# Changing a nanobody against a DUF4871 domain-containing protein

The target was a DUF4871 domain-containing protein from unclassified Bacillaceae.

Target sequence: MNIKWTSISLLFILAVSLLYGCSGEESWKPSETFTHDHLTLYGVEGTFGMVKVNGEADEPAFPVGQGRQYDLFFLGDSKEFGGATYTMMATHQGTEEAVQLYEGEIANNRSGAKLFLDEAGLWKISVTVDERPFASFIVEVDEK

Starting nanobody, numbered sequentially rather than by an antibody scheme: EVQLVESGGGLVQAGGSLRLSCVASGITGRLIFMAWYRQPPGNERDWVATILGDKTRYADSVKGRFTVSRDNAKNTLYLQMNSLEPEDTATYYCWDFIREIWGQGTLVTVSS

A model of the two together, with the target as the first chain:
Amino acid sequence: MNIKWTSISLLFILAVSLLYGCSGEESWKPSETFTHDHLTLYGVEGTFGMVKVNGEADEPAFPVGQGRQYDLFFLGDSKEFGGATYTMMATHQGTEEAVQLYEGEIANNRSGAKLFLDEAGLWKISVTVDERPFASFIVEVDEK
Amino acid sequence: EVQLVESGGGLVQAGGSLRLSCVASGITGRLIFMAWYRQPPGNERDWVATILGDKTRYADSVKGRFTVSRDNAKNTLYLQMNSLEPEDTATYYCWDFIREIWGQGTLVTVSS
């Protein structure tokens, strides 16, 4: 009967990997951006994306204390969102206060929103479509 | 730890009324964006009602019979259910859109 050291080592490596994946402390960091149709979008790849379409050159993507226009992309396999409504909420990391950023209708899997965020730092953006959770992601709001 | 706990379910005759409660504990803010869903036996969870700030919205099947409300001092969401029908039989769940957490559910059974 042959017991292989390599099998024991593999189990140890897998157990260590599971420990690294287990965090008991909530830690906010900006969600990764993704590319869609040659645009860099903020959101959840394959689900929802947004991008700022006005403002000054070289300003942050989410500037504090300034209203900005964003193009919204409702993504997904062959789904049509026409006539659906959406709500965008944002929650600041430190305060647990949530604000409504925008509410609107989806047309051609797109929409637009004017957003205003009055505090710098990390914000969780939560998107609801037709009264159901749709996407949630974290952005960083910066001073110019 | 944030928790939502529903209560107020039970057995009621058709045409009767029940008031459900959803108590939030372990939160440091207010209940701003909340909803009720229900899951009939052997079926998927369906949307019932939403409250966002002062605005409320209802599924067509319950409009005019159900009322969602909130008491911020008690961190409690309510669902007043009137003119109950056998088709309203389900486990009712509350949901917090901001904190992304479900309650455990409370069973409502409407007998004919």
């Amino acid at each position: 009967m042959n017991i292989k050291w390599t099998s024991i080592s593999l189990l140890f490596i897998l157990a260590v990997s599971l420990l690294y994946g287990c965090s008991g402390e909530e830690s906010w960091k900006p969600s990764e951006t993704f590319t869609h149709d040659h645009l860099t979008l903020y959101g959840v790849e394959g689900t929802f994306g947004m991008v700022k379409v006005n403002g000054e050159a070289d300003e942050p993507a989410f500037p504090v204390g300034q209203g900005r226009q964003y193009d919204l992309f409702f993504l997904g396999d062959s789904k049509e969102f026409g006539g659906a409504t959406y709500t965008m909420m944002a929650t600041h990391q430190g305060t647990e206060e949530a604000v409504q950023l925008y509410e609107g209708e989806i047309a051609n899997n797109r929409s637009g929103a004017k957003l205003f965020l009055d505090e710098a730092g990390l914000w969780k953006i939560s998107v609801t479509v037709d009264e159901r959770p749709f996407a949630s992601f974290i952005v960083e709001v910066d001073e110019k | 730890e944030v928790q939502l706990v529903e209560s107020g379910g039970g057995l009621v005759q058709a045409g009767g009324s029940l008031r459900l409660s959803c108590v939030a504990s372990g939160i440091t803010g207010r209940l701003i964006f909340m909803a009720w869903y229900r899951q009939p036996p052997g079926n998927e969870r369906d949307w019932v009602a939403t409250i966002l700030g002062d605005k409320t919205r209802y599924a067509d099947s319950v409009k005019g019979r159900f009322t969602v409300s909130r008491d911020n001092a008690k961190n409690t969401l309510y669902l007043q259910m009137n003119s109950l029908e056998p088709e309203d039989t389900a486990t009712y769940y509350c949901w917090d859109f901001i904190r992304e957490i479900w309650g455990q559910g409370t069973l409502v059974t409407v007998s004919s």

All structures and binding changes described here were predicted by computation, not observed in experiments.

## I32L and F97M

The first variant paired I32L in the binder's CDR1 loop with F97M in CDR3. Ile32 only grazed the target's Ala98, whereas Phe97 lay against target residues Thr128, Glu131 and Pro133.

Predicted affinity decreased sharply relative to the parent, the best design so far, and no reliable bound arrangement emerged. Flexible methionine may have been a poor substitute for a flat aromatic ring, though either change could have been responsible.

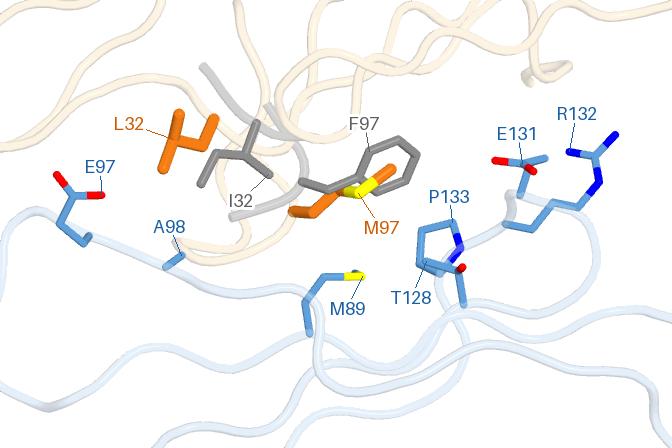
F97M and I32L near target Met89, Ala98, Thr128, Glu131 and Pro133, with old side chains gray, new ones orange and target residues blue. In every panel, a dashed line is a polar contact in that particular model; the text counts only contacts that most of the models share.

## R57Y and E100S

Two charged binder residues were replaced together. Arg57 in CDR2 had formed a salt bridge with the target's Glu131, and Glu100 in CDR3 had hydrogen-bonded to its Ser136.

The pair was predicted to diminish binding greatly, leaving the nanobody's placement uncertain. Tyrosine lacks arginine's charge and serine lacks glutamate's reach, so both polar links may have suffered.

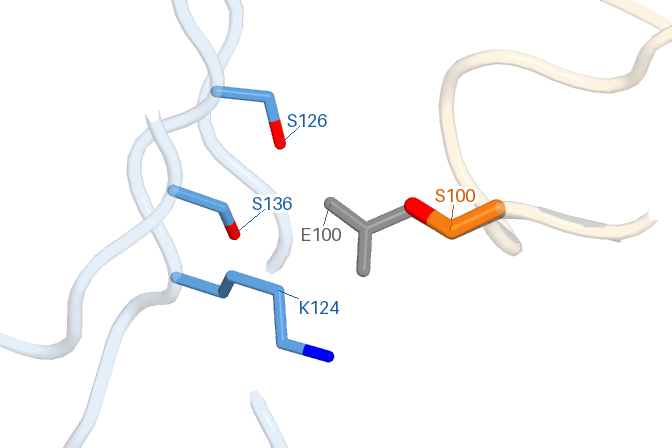
E100S laid onto the parent's pose, beside target Lys124, Ser126 and Ser136.

## L52D

Leu52 in the binder's CDR2 rested against Met89, on a target strand. L52D exchanged it for a negatively charged aspartate.

A large decrease in predicted affinity followed, with no dependable model of the complex. The likely cost was losing a hydrophobic contact while pressing a charge against a nonpolar side chain.

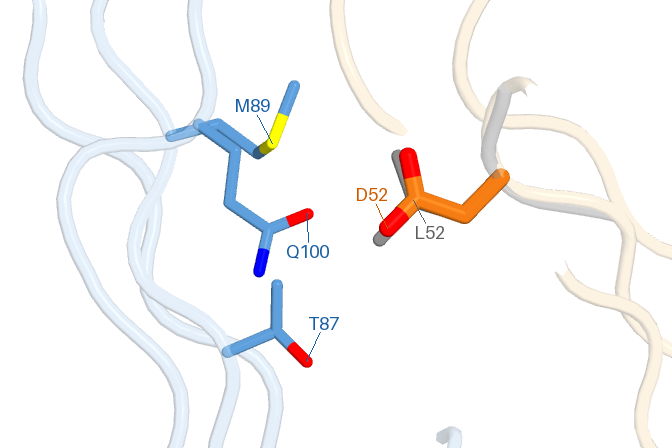
L52D overlaid on the parent's pose, with target Thr87, Met89 and Gln100.

## I32T and E100D

I32T made the binder more polar where it brushed the target's Ala98. E100D kept an acid in CDR3 but shortened the side chain that reached the target's Ser136.

Together they were predicted to diminish binding severely, and the new contacts could not be established. Added polarity or lost reach could have been the cause, but this variant did not separate them.

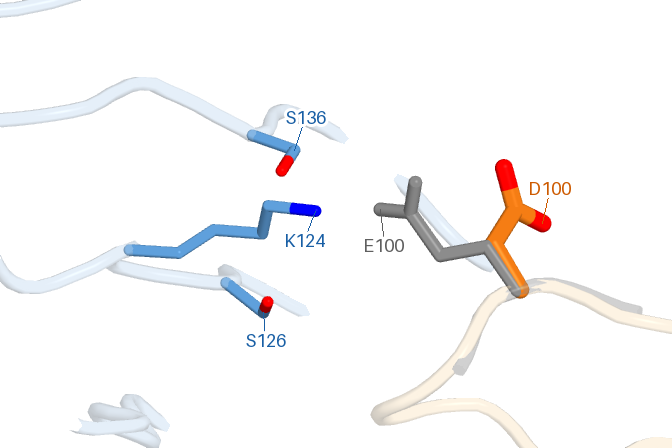
E100D placed on the parent's pose, near target Lys124, Ser126 and Ser136.

## T28N and E100A

Thr28 in the binder's CDR1 made hydrogen bonds, including through backbone, with Glu96 in a target loop. T28N came with E100A, which removed the group that bonded to the target's Ser136.

Predicted affinity decreased steeply, and the model settled on no convincing complex. Alanine's side chain cannot hydrogen-bond, and asparagine presents its polar atoms differently from threonine, so either site may have contributed.

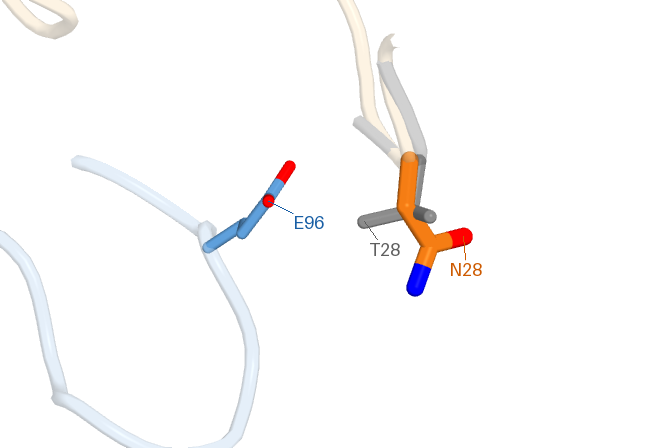
T28N superimposed on the parent's pose, next to target Glu96.

## K55R

The binder's Lys55, in CDR2, formed a salt bridge with the target's Glu103. K55R kept the positive charge on a longer side chain with a broader tip.

Predicted affinity was essentially unchanged, and the parent was kept. Arg55 found no consistent partner on the target, suggesting that the Glu103 bridge contributed little in this parent.

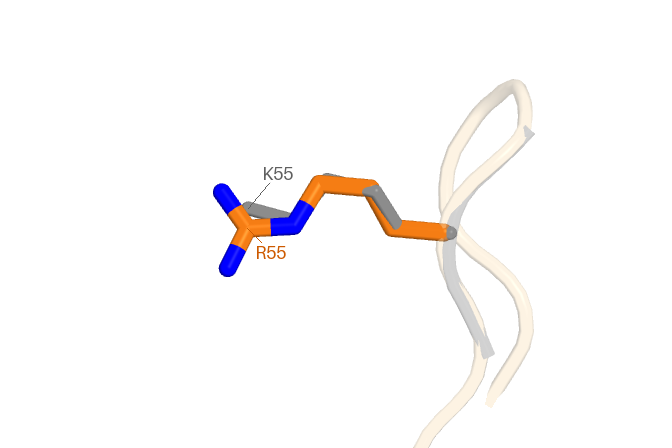
K55R with the old binder laid onto the new pose, and no target residue near enough to draw.

## F97S

F97S put a small polar serine in place of the binder's CDR3 ring that met target residues Thr128, Glu131 and Pro133.

This change alone was predicted to diminish binding drastically. No trustworthy structure resulted, but serine could hardly cover the same surface, which pointed to the ring's packing as an important support.

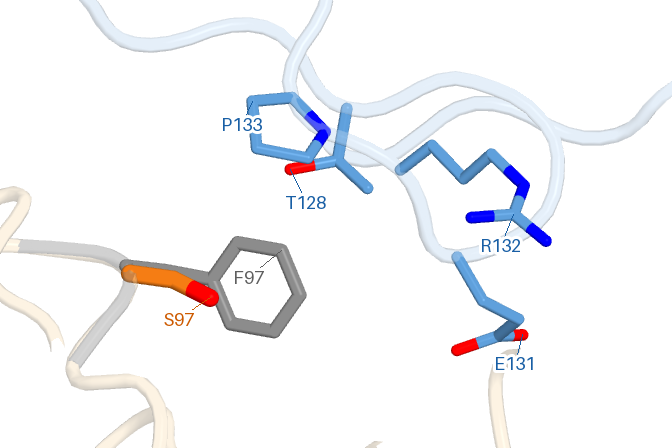
F97S laid onto the parent's pose, among target Thr128, Glu131, Arg132 and Pro133.

## T28K and R57Y

T28K introduced a positive charge where the binder's threonine hydrogen-bonded to the target's Glu96. R57Y removed the charge that paired with the target's Glu131.

The result was a large decrease in predicted affinity, without a well-defined complex. Both variants containing R57Y had fared badly, hinting that the arginine mattered, although neither tested it alone.

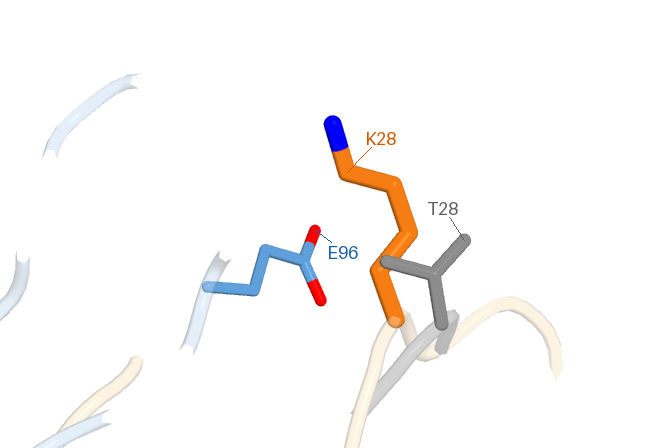
T28K overlaid on the parent's pose, beside target Glu96.

## R99Y

Arg99 in the binder's CDR3 made a salt bridge with the target's Glu96. R99Y substituted a large but uncharged aromatic side chain.

Predicted affinity held about level, so the starting design remained the parent. Tyr99 only skimmed the target's Glu26, while the binder's Leu52 gained packing against target Val99 and Gln100. Either the bridge was dispensable or the added packing offset its loss.

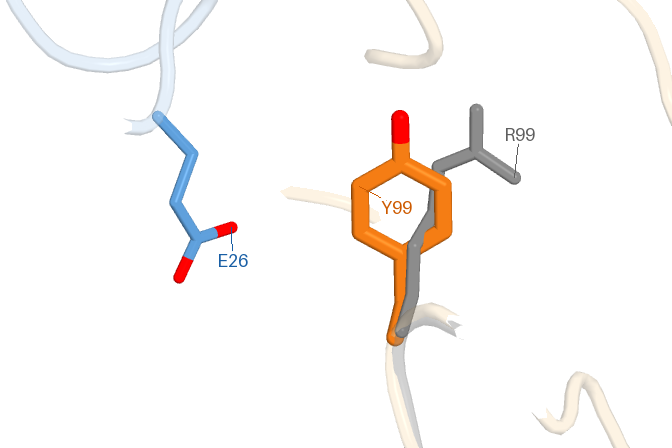
R99Y near target Glu26, with the old binder laid onto the new pose.

## F33V

Phe33 in the binder's CDR1 sat against the target's Thr87 and Met89. F33V kept the position hydrophobic but made it much smaller.

The change was predicted to boost binding greatly, and this variant became the parent. Val33 still touched Met89, but the nanobody shifted. Its framework residue Trp47 moved from the target's Glu131 to Arg132, and its Tyr37 lost a hydrogen bond to the Glu131 backbone. Meanwhile, its Thr50 gained a bond to that backbone and packed against Glu131. Removing the bulky ring probably let the whole binding face seat more favorably.

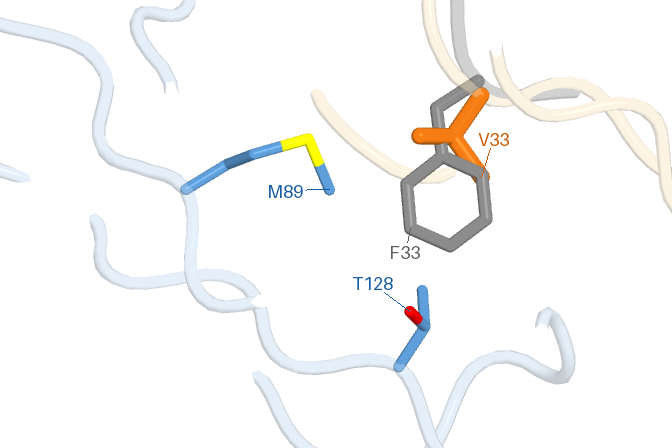
F33V with target Met89 and Thr128, the old binder superimposed on the new pose.

## R99L

In the new parent, the binder's Arg99 hydrogen-bonded to the backbone of the target's Glu96. R99L offered a shorter, purely nonpolar side chain.

Predicted affinity decreased heavily, and the binding geometry became uncertain. Since tyrosine had been tolerated in the earlier parent, size or hydrogen-bonding ability may have mattered more than charge.

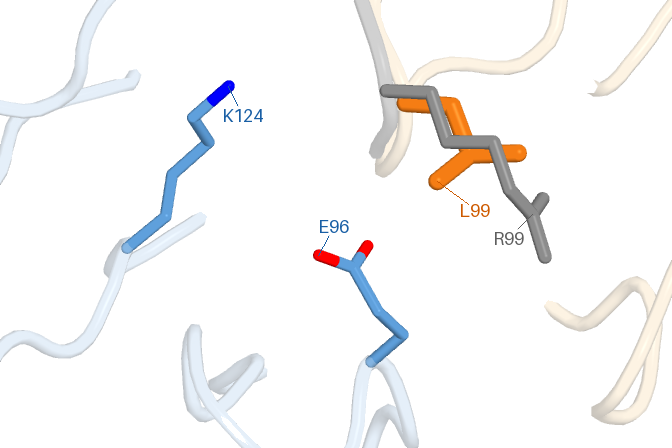
R99L with target Glu96 and Lys124.

## R30Q and E100K

The binder's Arg30, in CDR1, held the target's Glu97 through a salt bridge and a backbone hydrogen bond. Its Glu100 now packed and formed a salt bridge with the target's Lys124, while still bonding to Ser136. R30Q neutralized the first charge, and E100K reversed the second.

The combination was predicted to diminish binding strongly and yielded no credible arrangement. Repulsion between the new lysine and the target's Lys124 was plausible, although R30Q could also have contributed.

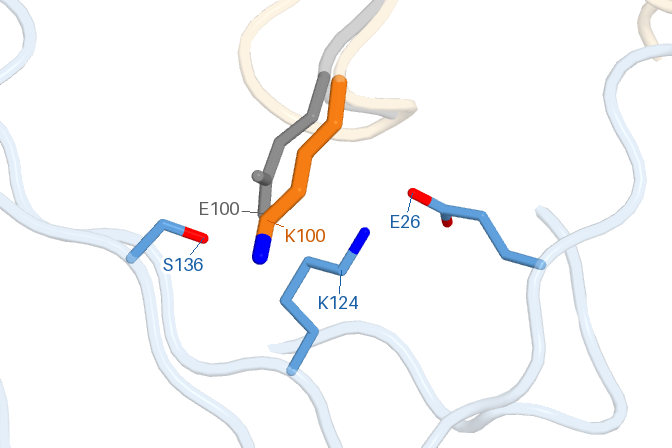
E100K placed on the parent's pose, with target Glu26, Lys124 and Ser136.

## E100D

Made alone this time, E100D trimmed one carbon from the binder's acid that engaged target Lys124 and Ser136.

There was no appreciable change in predicted affinity, and the parent kept Glu100. Asp100 made only slight contact with Lys124. Elsewhere, the binder's Arg57 gained packing on the target's Glu131, and its Val33 lost contact with Met89. Glutamate's full reach thus seemed unnecessary, casting suspicion on I32T in the earlier pairing, although the parents differed.

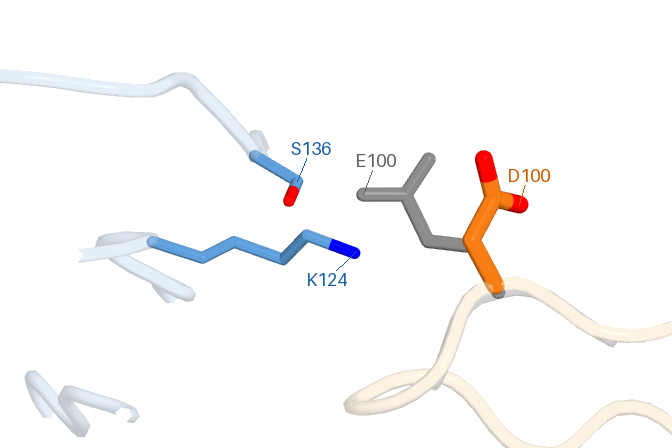
E100D beside target Lys124 and Ser136.

## R30K and I32V

Two conservative changes were made in the binder's CDR1. R30K replaced the arginine bonded to the target's Glu97, and I32V shortened an isoleucine that now just reached the target's Met89.

Predicted affinity increased, and both changes were carried into the next parent. Lys30 had no persistent target contact, while Val32 lightly brushed Met89 and Ala98. These contacts did not explain the gain, and neither change could be credited alone.

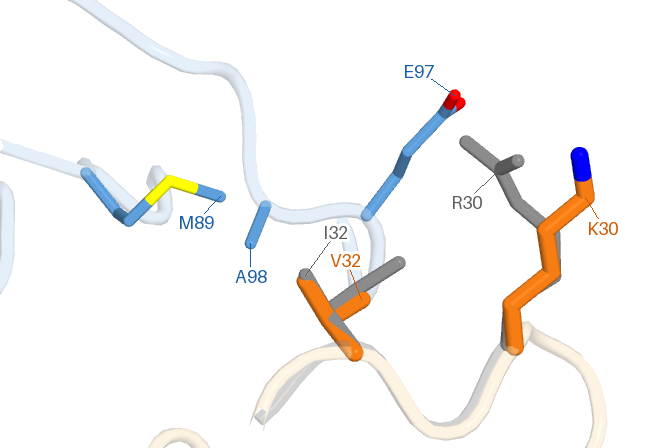
I32V and R30K with target Met89, Glu97 and Ala98.

## K55V

In this parent, the binder's Lys55 formed salt bridges with target Glu103 and Glu131 and also lay against the latter. K55V put a short hydrophobic side chain there.

The change was predicted to diminish binding and was not kept. Val55 preserved the packing on Glu131 but could form neither bridge, suggesting that a positive charge was useful near these acids.

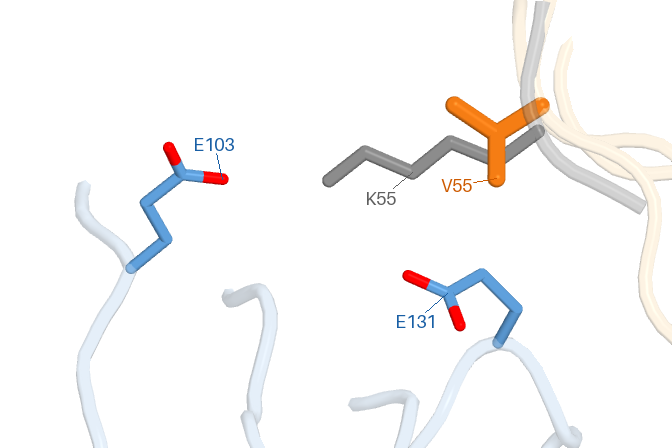
K55V with target Glu103 and Glu131.

## T50G and F97Y

T50G removed the side chain of the binder's Thr50, a CDR2 residue that packed against the target's Glu131 and bonded to its backbone. F97Y added a hydroxyl to the ring covering target Ser126, Val127, Thr128, Pro133 and Ala135.

Predicted affinity decreased sharply, and the nanobody shifted. Tyr97 kept much of the packing and hydrogen-bonded to the target backbone at Val127, Phe134 and Ala135, but Gly50 scarcely reached Glu131. The binder's Leu52 gained contact with target Thr87, while its Arg57 lost a bond to the backbone of target Asp130. Losing threonine's support or burying a hydroxyl may have outweighed the new bonds.

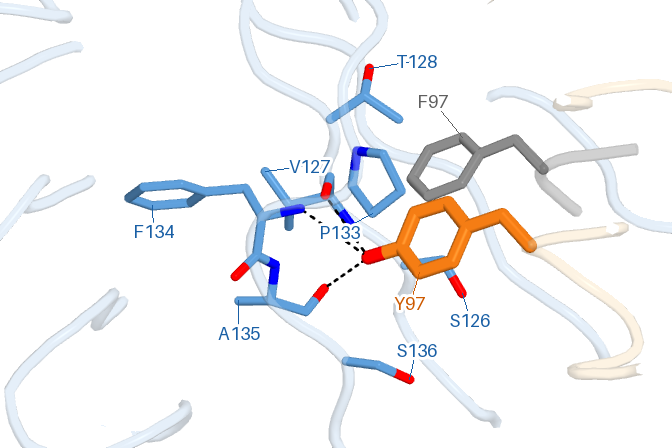
F97Y among target Ser126, Val127, Thr128, Pro133, Phe134, Ala135 and Ser136.

## R99S

The binder's Arg99 now made only glancing contact with target Glu96 and Lys124. R99S reduced it to a small polar residue.

This was predicted to diminish binding greatly, with no reliable placement on the target. The old contacts were too faint to explain such a loss, though the result fitted a preference for a large side chain with a polar tip.

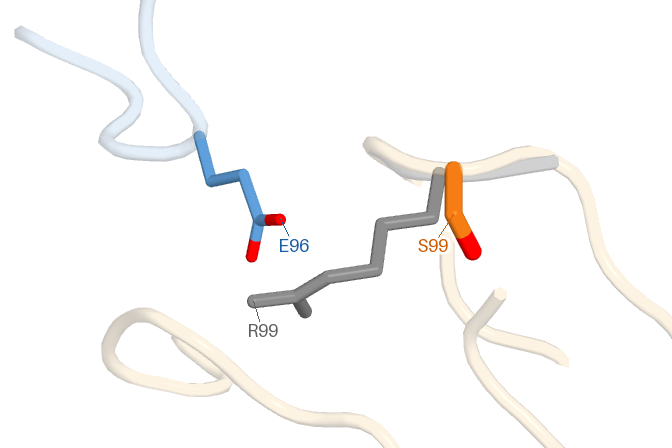
R99S laid onto the parent's pose, near target Glu96.

## The best design: R30K, I32V and F33V

The best design carried three CDR1 changes and showed a large increase in predicted affinity over the start. Its interface was modelled with moderate confidence.

Final sequence: EVQLVESGGGLVQAGGSLRLSCVASGITGKLVVMAWYRQPPGNERDWVATILGDKTRYADSVKGRFTVSRDNAKNTLYLQMNSLEPEDTATYYCWDFIREIWGQGTLVTVSS

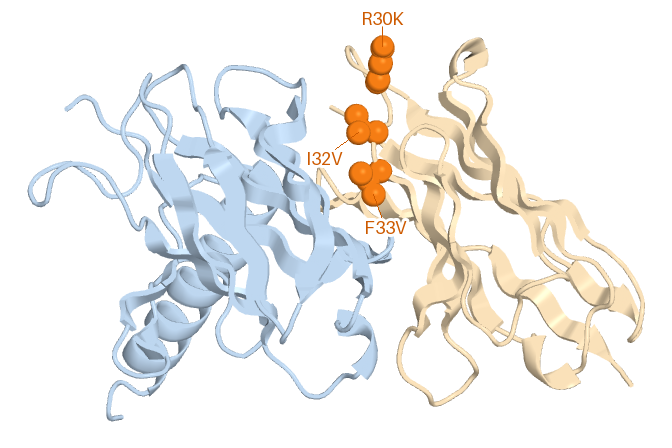
The whole final complex, with the target pale blue, the binder pale orange and the side chains changed by R30K, I32V and F33V as orange spheres.

## What this target wanted from a binder

The predictions favored a hydrophobic center laid across the target's strands. The binder's Phe97 covered the surface around target Ser126, Val127, Thr128, Pro133 and Ala135, with Leu52 against target Thr128 and Ile98 against target Met89 and Ala98. Nearby, less bulk was preferred: valine at binder position 33 gave the clearest predicted gain, while Val32 and Lys30 helped as a pair.

Around that center, the models favored complementary charges. The binder's Lys55 and Arg57 faced the target's acidic Glu103, Asp130 and Glu131, and an acid at binder position 100, either glutamate or aspartate, faced target Lys124. The binder's Thr28 and Thr50 added hydrogen bonds to the target's loops at Glu96 and Glu131. Binder position 99 accepted arginine or, in the starting design, tyrosine.

The predictions argued against aspartate at binder position 52, serine at 97, valine at 55, and leucine or serine at 99. Removing the charge at 57 or 100 and replacing either threonine also looked unfavorable, though those changes were only tested in pairs.